The target is an outer membrane protein of the cobalt-zinc-cadmium efflux system from Betaproteobacteria.

Target sequence: MNKALDEQIATDLWLKTELVQAYEALSAVQNEIGVLRNEILPAARSAFEVTNKGYELGRFSFLEVLDAQRTLFQNQILHVRALANYQRLINEIERLIGRPLNRVLNQRTTNSSVVKDYEE

Starting minibinder sequence: QDDDRKRRREKERRREEEEYKEELIRAQDRLEIIIIILEELLKQGNVGPETLEEFLEEMEELERVIVFLEFFDDDYLERRRERRRERRR

Predicted starting complex, target first:
């Protein structure tokens, strides 16, 4: 009658595997959000601003403004999708462990001291 | 006679370009608003999964519309003008 113990061991291993995979995916999404927020979006926003000013001054065509704006939108969309993926992964981990996680990944401001939100 | 025809074709081309640019700008403005809403909702972390999916689907649809309009801005208008010239000849 050790069948129940074998099933418990298999369930525990499966859960640990799922949690490891979820945390690895979460770490990758956190890195993606960081790169988008701190490097890609500022560069794309600056490029659009420069191009838009050049258009106003007659240096750039309308098509060049559209290309810069498309690049900015594409990266903004990637940022939103990464934020949505982060939320999905947090929800999955919370379901697997049966309790809430602290949701502190929020780097919208340049002052990280202002972003101290929750200890839960 | 020929001058009037040339002016009418030019007026149609300019109207088509204006309509296309207006449609593109409206789609871009709408997408910008959706992105701002989504960023705020996701920052708060209290959006339901169905509501989030609905906003993401709308964002994706607007992206496709904008890509379509941008991809065909010059090529689409030129092909449309060629078809109109062929139908009149």
């Amino acid at each position: 009658m050790n069948k129940a113990l074998d099933e418990q061991i298999a369930t525990d291993l499966w859960l640990k595997t799922e949690l490891v995979q979820a945390y690895e995916a979460l770490s990758a999404v956190q890195n993606e959000i960081g790169v988008l927020r701190n490097e890609i979006l500022p560069a794309a926003r600056s490029a659009f601003e420069v191009t838009n000013k050049g258009y106003e001054l007659g240096r750039f065509s309308f098509l060049e403004v559209l290309d810069a704006q498309r690049t900015l939108f594409q990266n903004q969309i990637l940022h939103v999708r990464a934020l949505a993926n982060y939320q999905r992964l947090i929800n999955e981990i919370e379901r697997l462990i049966g309790r809430p996680l602290n949701r502190v990944l929020n780097q919208r401001t340049t002052n990280s001291s202002v972003v101290k939100d929750y200890e839960e | 006679q020929d001058d009037d025809r040339k002016r009418r074709r030019e007026k149609e081309r300019r109207r088509e370009e204006e309509e296309y640019k207006e449609e593109l700008i409206r789609a871009q403005d709408r997408l910008e608003i959706i992105i701002i809403i989504l960023e705020e909702l996701l920052k708060q972390g209290n959006v339901g999964p169905e509501t989030l999916e609905e906003f993401l689907e709308e964002m994706e649809e607007l992206e496709r519309v904008i890509v379509f309009l941008e991809f065909f801005d010059d090529d689409y208008l030129e092909r449309r003008r060629e078809r109109r010239r062929e139908r009149r000849r």

All structures and outcomes described here are computational predictions, and none has been checked by experiment.

## Trial 1: Q28G/E63D

In the starting binder, Q28 on helix 1 hydrogen-bonds to target Q69 and rests against target F73. Binder E63, on helix 2, contacts target I77 and forms a salt bridge with target R81. With Q28G/E63D, computed binding goes down, and the starting design remains the current lead. The variant cannot be placed reliably on the target. Both replacements shorten a contacting side chain and are less suited to a helix, so either could be responsible.

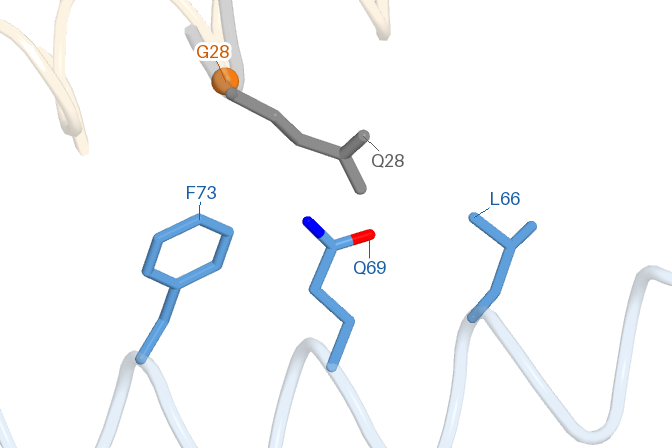
Q28G near target L66, Q69 and F73, with the variant overlaid on the earlier pose (old side chain gray, new orange, target residues blue). Dashes in these pictures mark polar contacts in a single prediction; the text goes by what most predictions agree on, which may be fewer bonds.

## Trial 2: E60S

Binder E60, on helix 2, only grazes target R81. Serine leaves computed binding essentially unchanged and is not kept. S60 hydrogen-bonds to target R81, which binder M59 now also contacts, while binder K21 leaves target F62. These changes may offset one another.

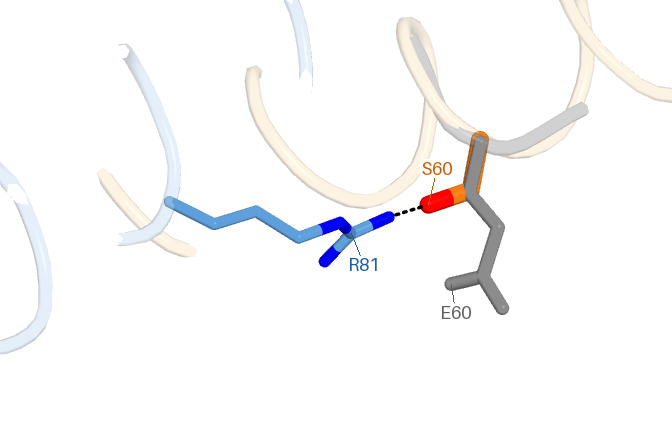
E60S beside target R81.

## Trial 3: L56Y

Binder L56, on helix 2, makes marginal contact with target V80 and A84. The tyrosine variant scores far below the current lead and is dropped. No dependable binding arrangement is predicted. A likely explanation is that the large, polar-tipped ring cannot fit where the binder approaches the target helix.

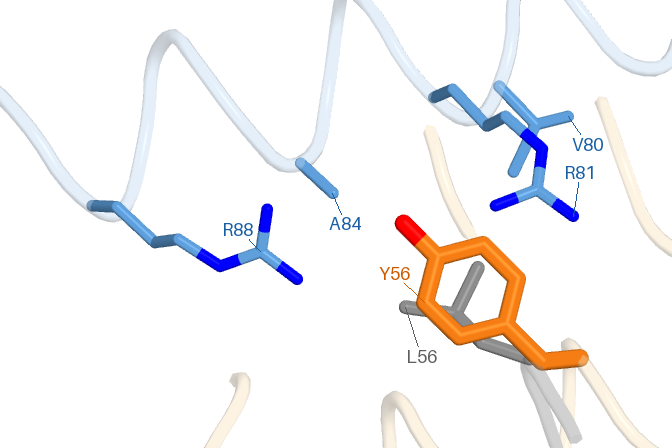
L56Y with target V80, R81, A84 and R88.

## Trial 4: D73V

Binder D73, on helix 2, lightly brushes target L63. Computed binding goes up with valine, and this variant becomes the current lead. V73 packs against target F62. Exchanging a carboxylate for a small nonpolar group probably suits the hydrophobic patch formed by target F62, L63 and L66.

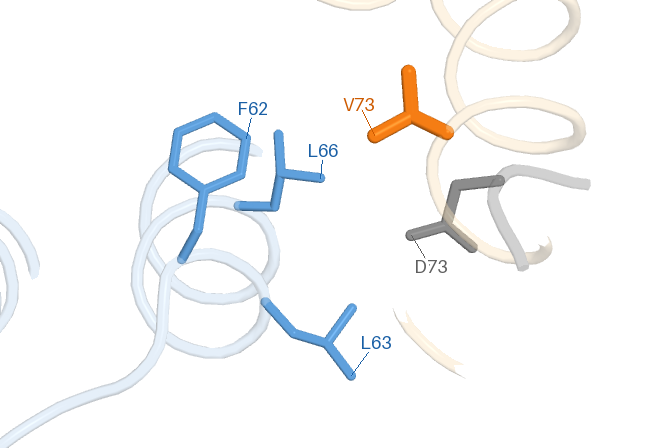
D73V with target F62, L63 and L66.

## Trial 5: L31F/L52A

Binder L31, on helix 1, lies against target F73, whereas binder L52, on helix 2, has no persistent target contact. Together the replacements send computed binding sharply down, and neither is retained. F31 still meets target F73, and A52 skims target Q87 and N91. The binder shifts, gaining contacts at target Y55 and F62 but losing those from its L42 to target A84 and its M59 to target I77. Crowding by the ring or poorer packing within the binder could explain the decline.

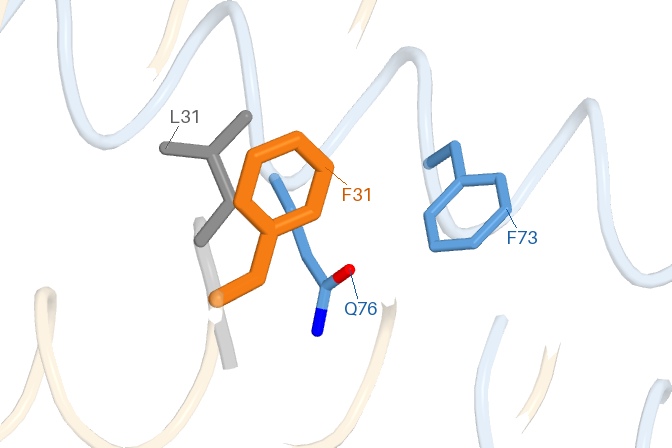
L31F near target F73 and Q76, with the old binder overlaid on the new pose.

## Trial 6: I35L/N46R

Binder I35, on helix 1, contacts target Q76, and N46, in the binder's loop, has no regular partner on the target. The variant scores about level with the current lead, which stays. L35 reaches target F73, Q76, I77 and V80, while R46 remains unengaged. The broader contact brings no evident benefit in this pair.

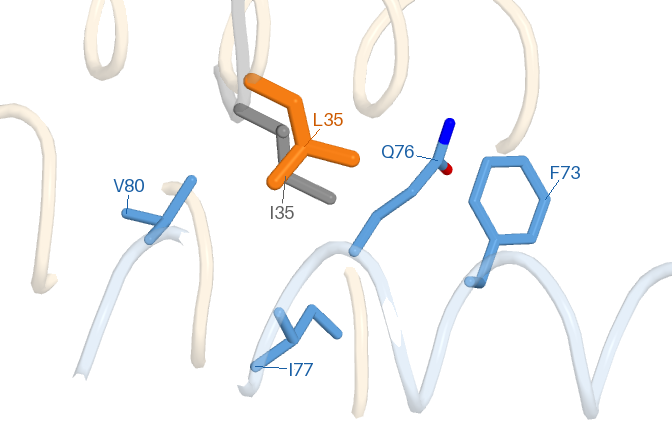
I35L among target F73, Q76, I77 and V80.

## Trial 7: L24Y/E39I

On binder helix 1, L24 sits against target L66 and E39 hydrogen-bonds to target H79. Computed binding goes down steeply with L24Y/E39I, so the pair is discarded. The predicted placement is too uncertain to assign contacts. Isoleucine cannot reproduce the glutamate's hydrogen bond, and tyrosine may crowd its neighbors, but their effects are not separated.

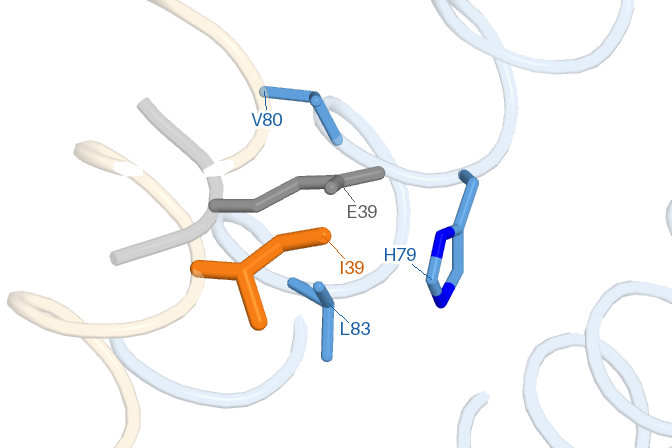
E39I with target H79, V80 and L83.

## Trial 8: N46R/V47L

Neither N46 nor V47, both in the binder's loop, touches the target consistently. N46R/V47L scores above the current lead and takes its place. L47 packs against target Q87, while R46 still has no stable partner. The pose shifts: binder E17 engages target Y55 and F62, and binder K21 trades target F62 for a hydrogen bond to target N52. Binder L24 and L42 lose their packing with target L66 and A84, respectively. Leucine's longer reach plausibly helps reseat the binder, although V47L is not tested alone.

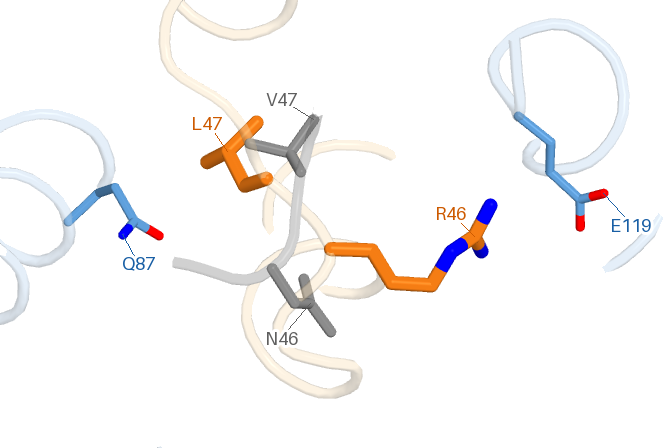
N46R/V47L near target Q87 and E119, with the old binder overlaid on the new pose.

## Trial 9: I25P

In the current lead, I25 on helix 1 rests against target F48. Proline drives computed binding far down and is not adopted. P25 has no lasting target contact, the binder moves, and its K21 loses target N52, Y55 and V65. Proline lacks a backbone amide hydrogen, so it probably distorts the helix as well as removing a hydrophobic contact.

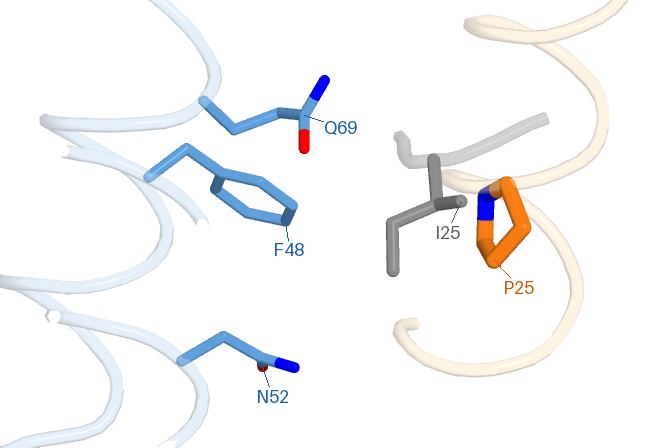
I25P with target F48, N52 and Q69.

## Trial 10: I33F/I37F

On binder helix 1, I33 makes no sustained target contact and I37 touches target Y118. With phenylalanine at both, computed binding hardly moves, and the current lead stands. Neither ring settles on the target, though binder I34 gains contact with target V80. The contact with target Y118 therefore appears dispensable.

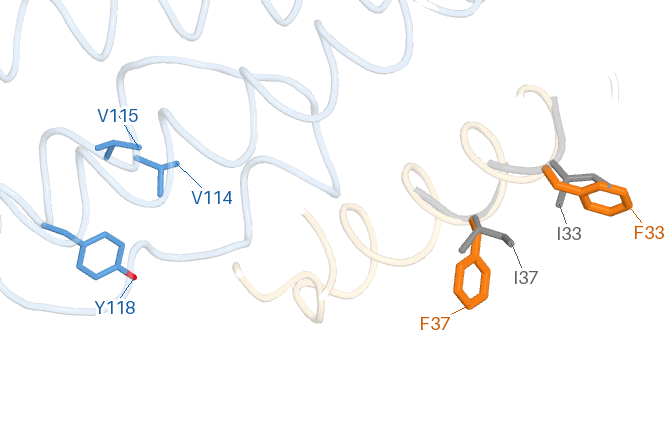
I33F/I37F with target V114, V115 and Y118.

## Trial 11: E17Q/Q28K

Binder E17, on helix 1, hydrogen-bonds to target Y55 and contacts target F62. Binder Q28 hydrogen-bonds to target Q69, lies against target L72 and F73, and has a backbone hydrogen bond with target Q76. The double replacement scores below the current lead and is set aside. Q17 keeps only target F62, K28 lies along target F48 and L72, and binder E32 loses its hydrogen bond to target Q76. Lost polar pairing is the likely cost, though neither edit can be singled out.

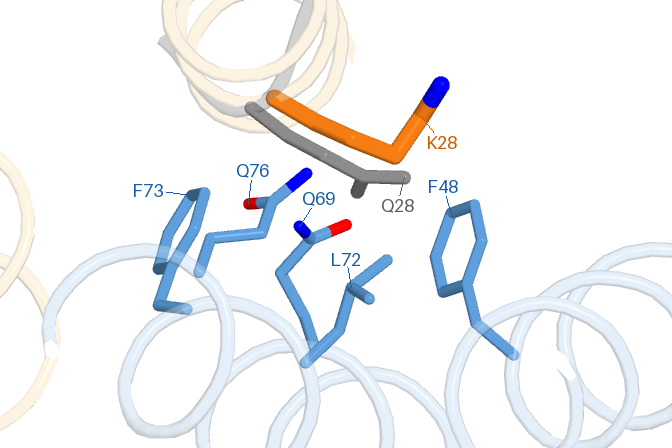
Q28K among target F48, Q69, L72, F73 and Q76.

## Trial 12: P49L/I66H

Binder P49, at the start of helix 2, has no consistent target contact, while I66, farther along that helix, meets target F73. Computed binding goes up, making P49L/I66H part of the current lead. L49 reaches target N91, and H66 keeps target F73 while packing against and hydrogen-bonding to target Q69. Binder L24 and L38 give up packing with target Q69 and L83, respectively. Either edit may help, leucine by extending the interface and histidine by offering both a ring and a polar group.

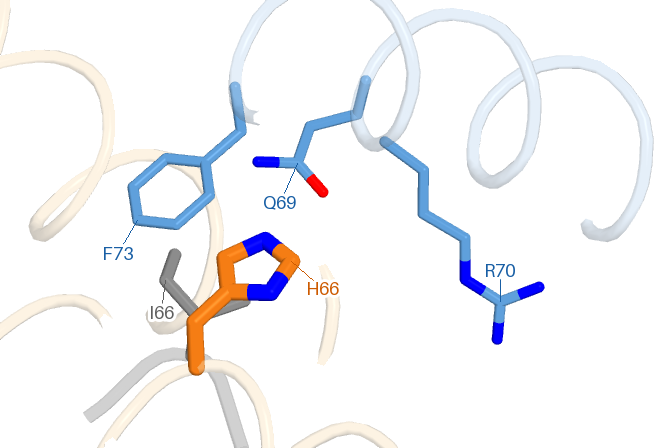
I66H with target Q69, R70 and F73.

## Trial 13: E39A

Binder E39 now forms a salt bridge with target R37, hydrogen-bonds to target H79 and contacts target L83. Alanine scores far below the current lead and is not kept. A39 scarcely reaches target R37 and L83, and binder Q28, L52 and L56 lose contact with target F48, Q87 and A84, respectively. This single replacement suggests that the carboxylate anchors the wider interface, consistent with the decline in trial 7, which includes E39I.

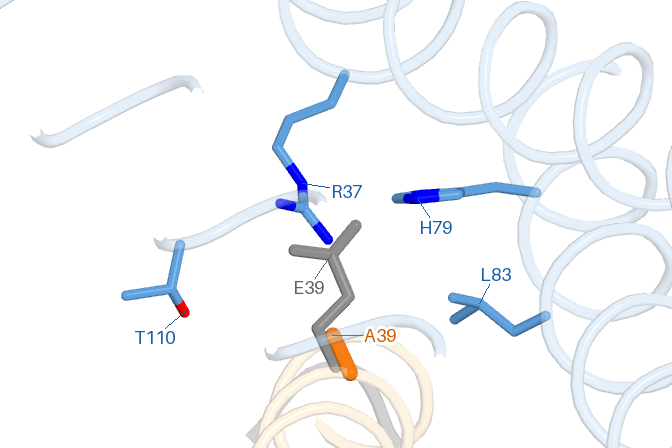
E39A with target R37, H79, L83 and T110.

## Trial 14: L24Y/L47S

Binder L24 has a backbone hydrogen bond with target Q69, and loop residue L47 leans on target Q87. Computed binding goes down with L24Y/L47S, leaving the current lead in place. Y24 packs against target L66 and Q69, S47 hydrogen-bonds to target Q87, and binder L38 regains target L83. However, binder Q28 and H66 lose their hydrogen bonds to target Q69, and Q28 also leaves target F48. That disturbance, or the loss of leucine packing in the loop, may outweigh the gains.

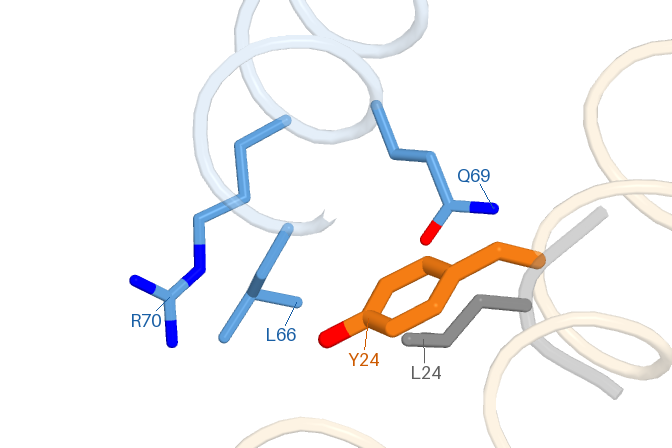
L24Y with target L66, Q69 and R70.

## Trial 15: F72D/D74Y

On binder helix 2, F72 has no stable target contact and D74 forms a salt bridge with target R70. The variant scores below the current lead and is dropped. Neither new residue engages the target. Contacts also rearrange along binder helix 1, where Y20 gains target L66, for example, while K21 loses target N52 and A27 loses target F73. The missing salt bridge is a plausible cause, although aspartate at position 72 could also destabilize the binder.

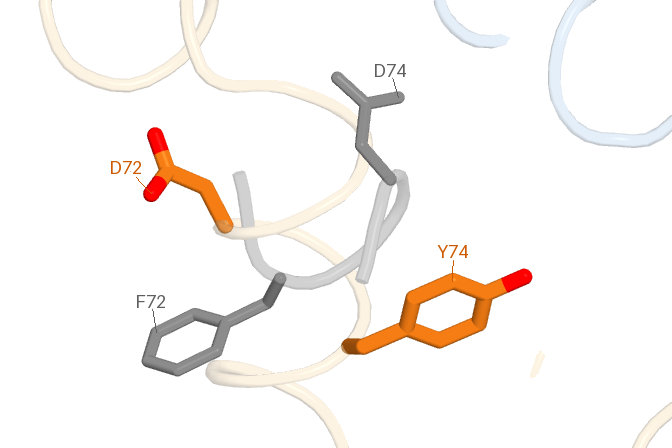
F72D/D74Y, with the old binder overlaid on the new pose and no target residue near enough to draw.

## Trial 16: I36L/Q44T

Binder I36 and Q44 lie on helix 1 without persistent target contacts. Computed binding holds steady after I36L/Q44T, and the pair is not carried forward. L36 and T44 are likewise unengaged, which probably explains the tolerance.

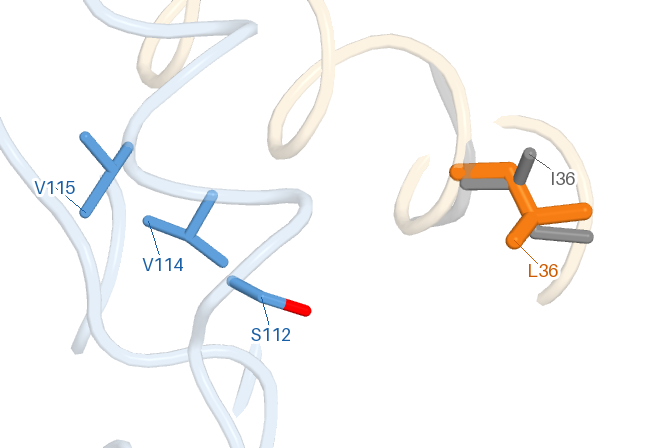
I36L with target S112, V114 and V115.

## Trial 17: Y20K/G48S

Binder Y20, on helix 1, packs against target F62, while G48 in the binder's loop has no regular target partner. The replacements bring computed binding down and are discarded. K20 still contacts target F62, and S48 adds no contact. Hydrogen bonds to target Q69 from binder L24, Q28 and H66 disappear, although L24 now packs there. Lysine may match the target's ring less well, or serine may restrict the loop, but the local contacts do not explain these distant losses.

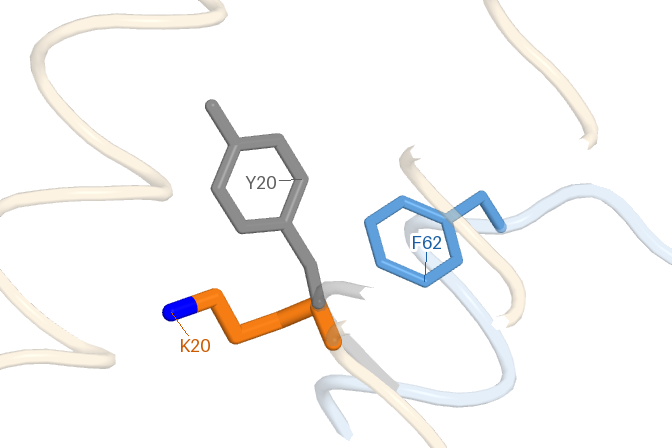
Y20K beside target F62.

## Trial 18: I35L/G45N

Binder I35 now contacts target Q76, H79 and V80, and binder G45, in the loop, has no lasting target contact. I35L/G45N scores about the same as the current lead and is not adopted. L35 keeps the same partners, N45 just brushes target R103, and some packing elsewhere rearranges. As in trial 6, leucine seems an adequate substitute for isoleucine here.

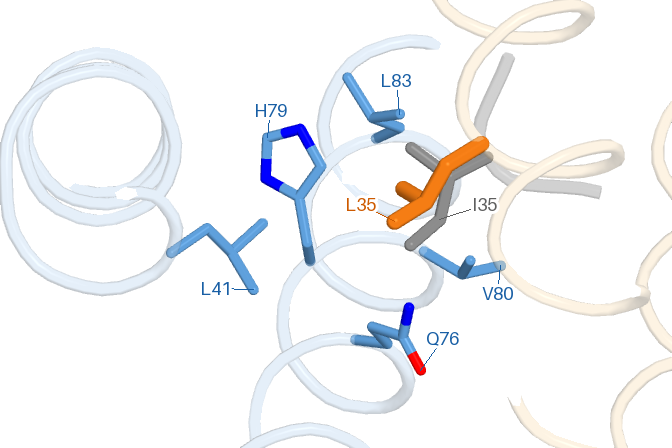
I35L among target L41, Q76, H79, V80 and L83.

## Final design and predicted preferences

The best design is that of trial 12, which carries N46R/V47L/P49L/I66H/D73V. It scores far above the starting design, and its interface is predicted with confidence.

Final sequence: QDDDRKRRREKERRREEEEYKEELIRAQDRLEIIIIILEELLKQGRLGLETLEEFLEEMEELERVHVFLEFFVDDYLERRRERRRERRR

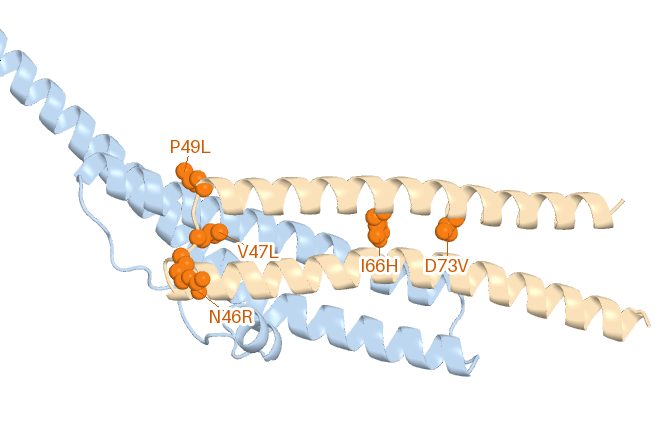
The final complex, with the target pale blue, the binder pale orange and side chains that differ from the start as orange spheres.

The predictions favor a nonpolar center, with binder L31, I35, L42, L52, L56 and M59 covering the target helix from F73 to Q87, and binder I25 on target F48. Position 35 appears to accept either isoleucine or leucine. The improved designs add aliphatic contacts at the ends: binder V73 on target F62, and binder L47 and L49 on target Q87 and N91. Only the valine's benefit is isolated.

Around this center, the predictions favor matched polar groups, most clearly glutamate at binder position 39, facing target R37 and H79. Evidence from paired replacements also supports binder Q28 and H66 hydrogen-bonding to target Q69, binder E17 pairing with target Y55, and acidic binder E63 and D74 opposite target R81 and R70.

The changes to avoid on predicted grounds are removing the carboxylate at binder position 39, proline at 25 and tyrosine at 56. Larger rings at binder positions 24 and 31, alanine at 52 and lysine at 20 are suspect, though tested only in pairs. Extra contacts alone do not ensure better computed binding, particularly when existing hydrogen bonds are lost.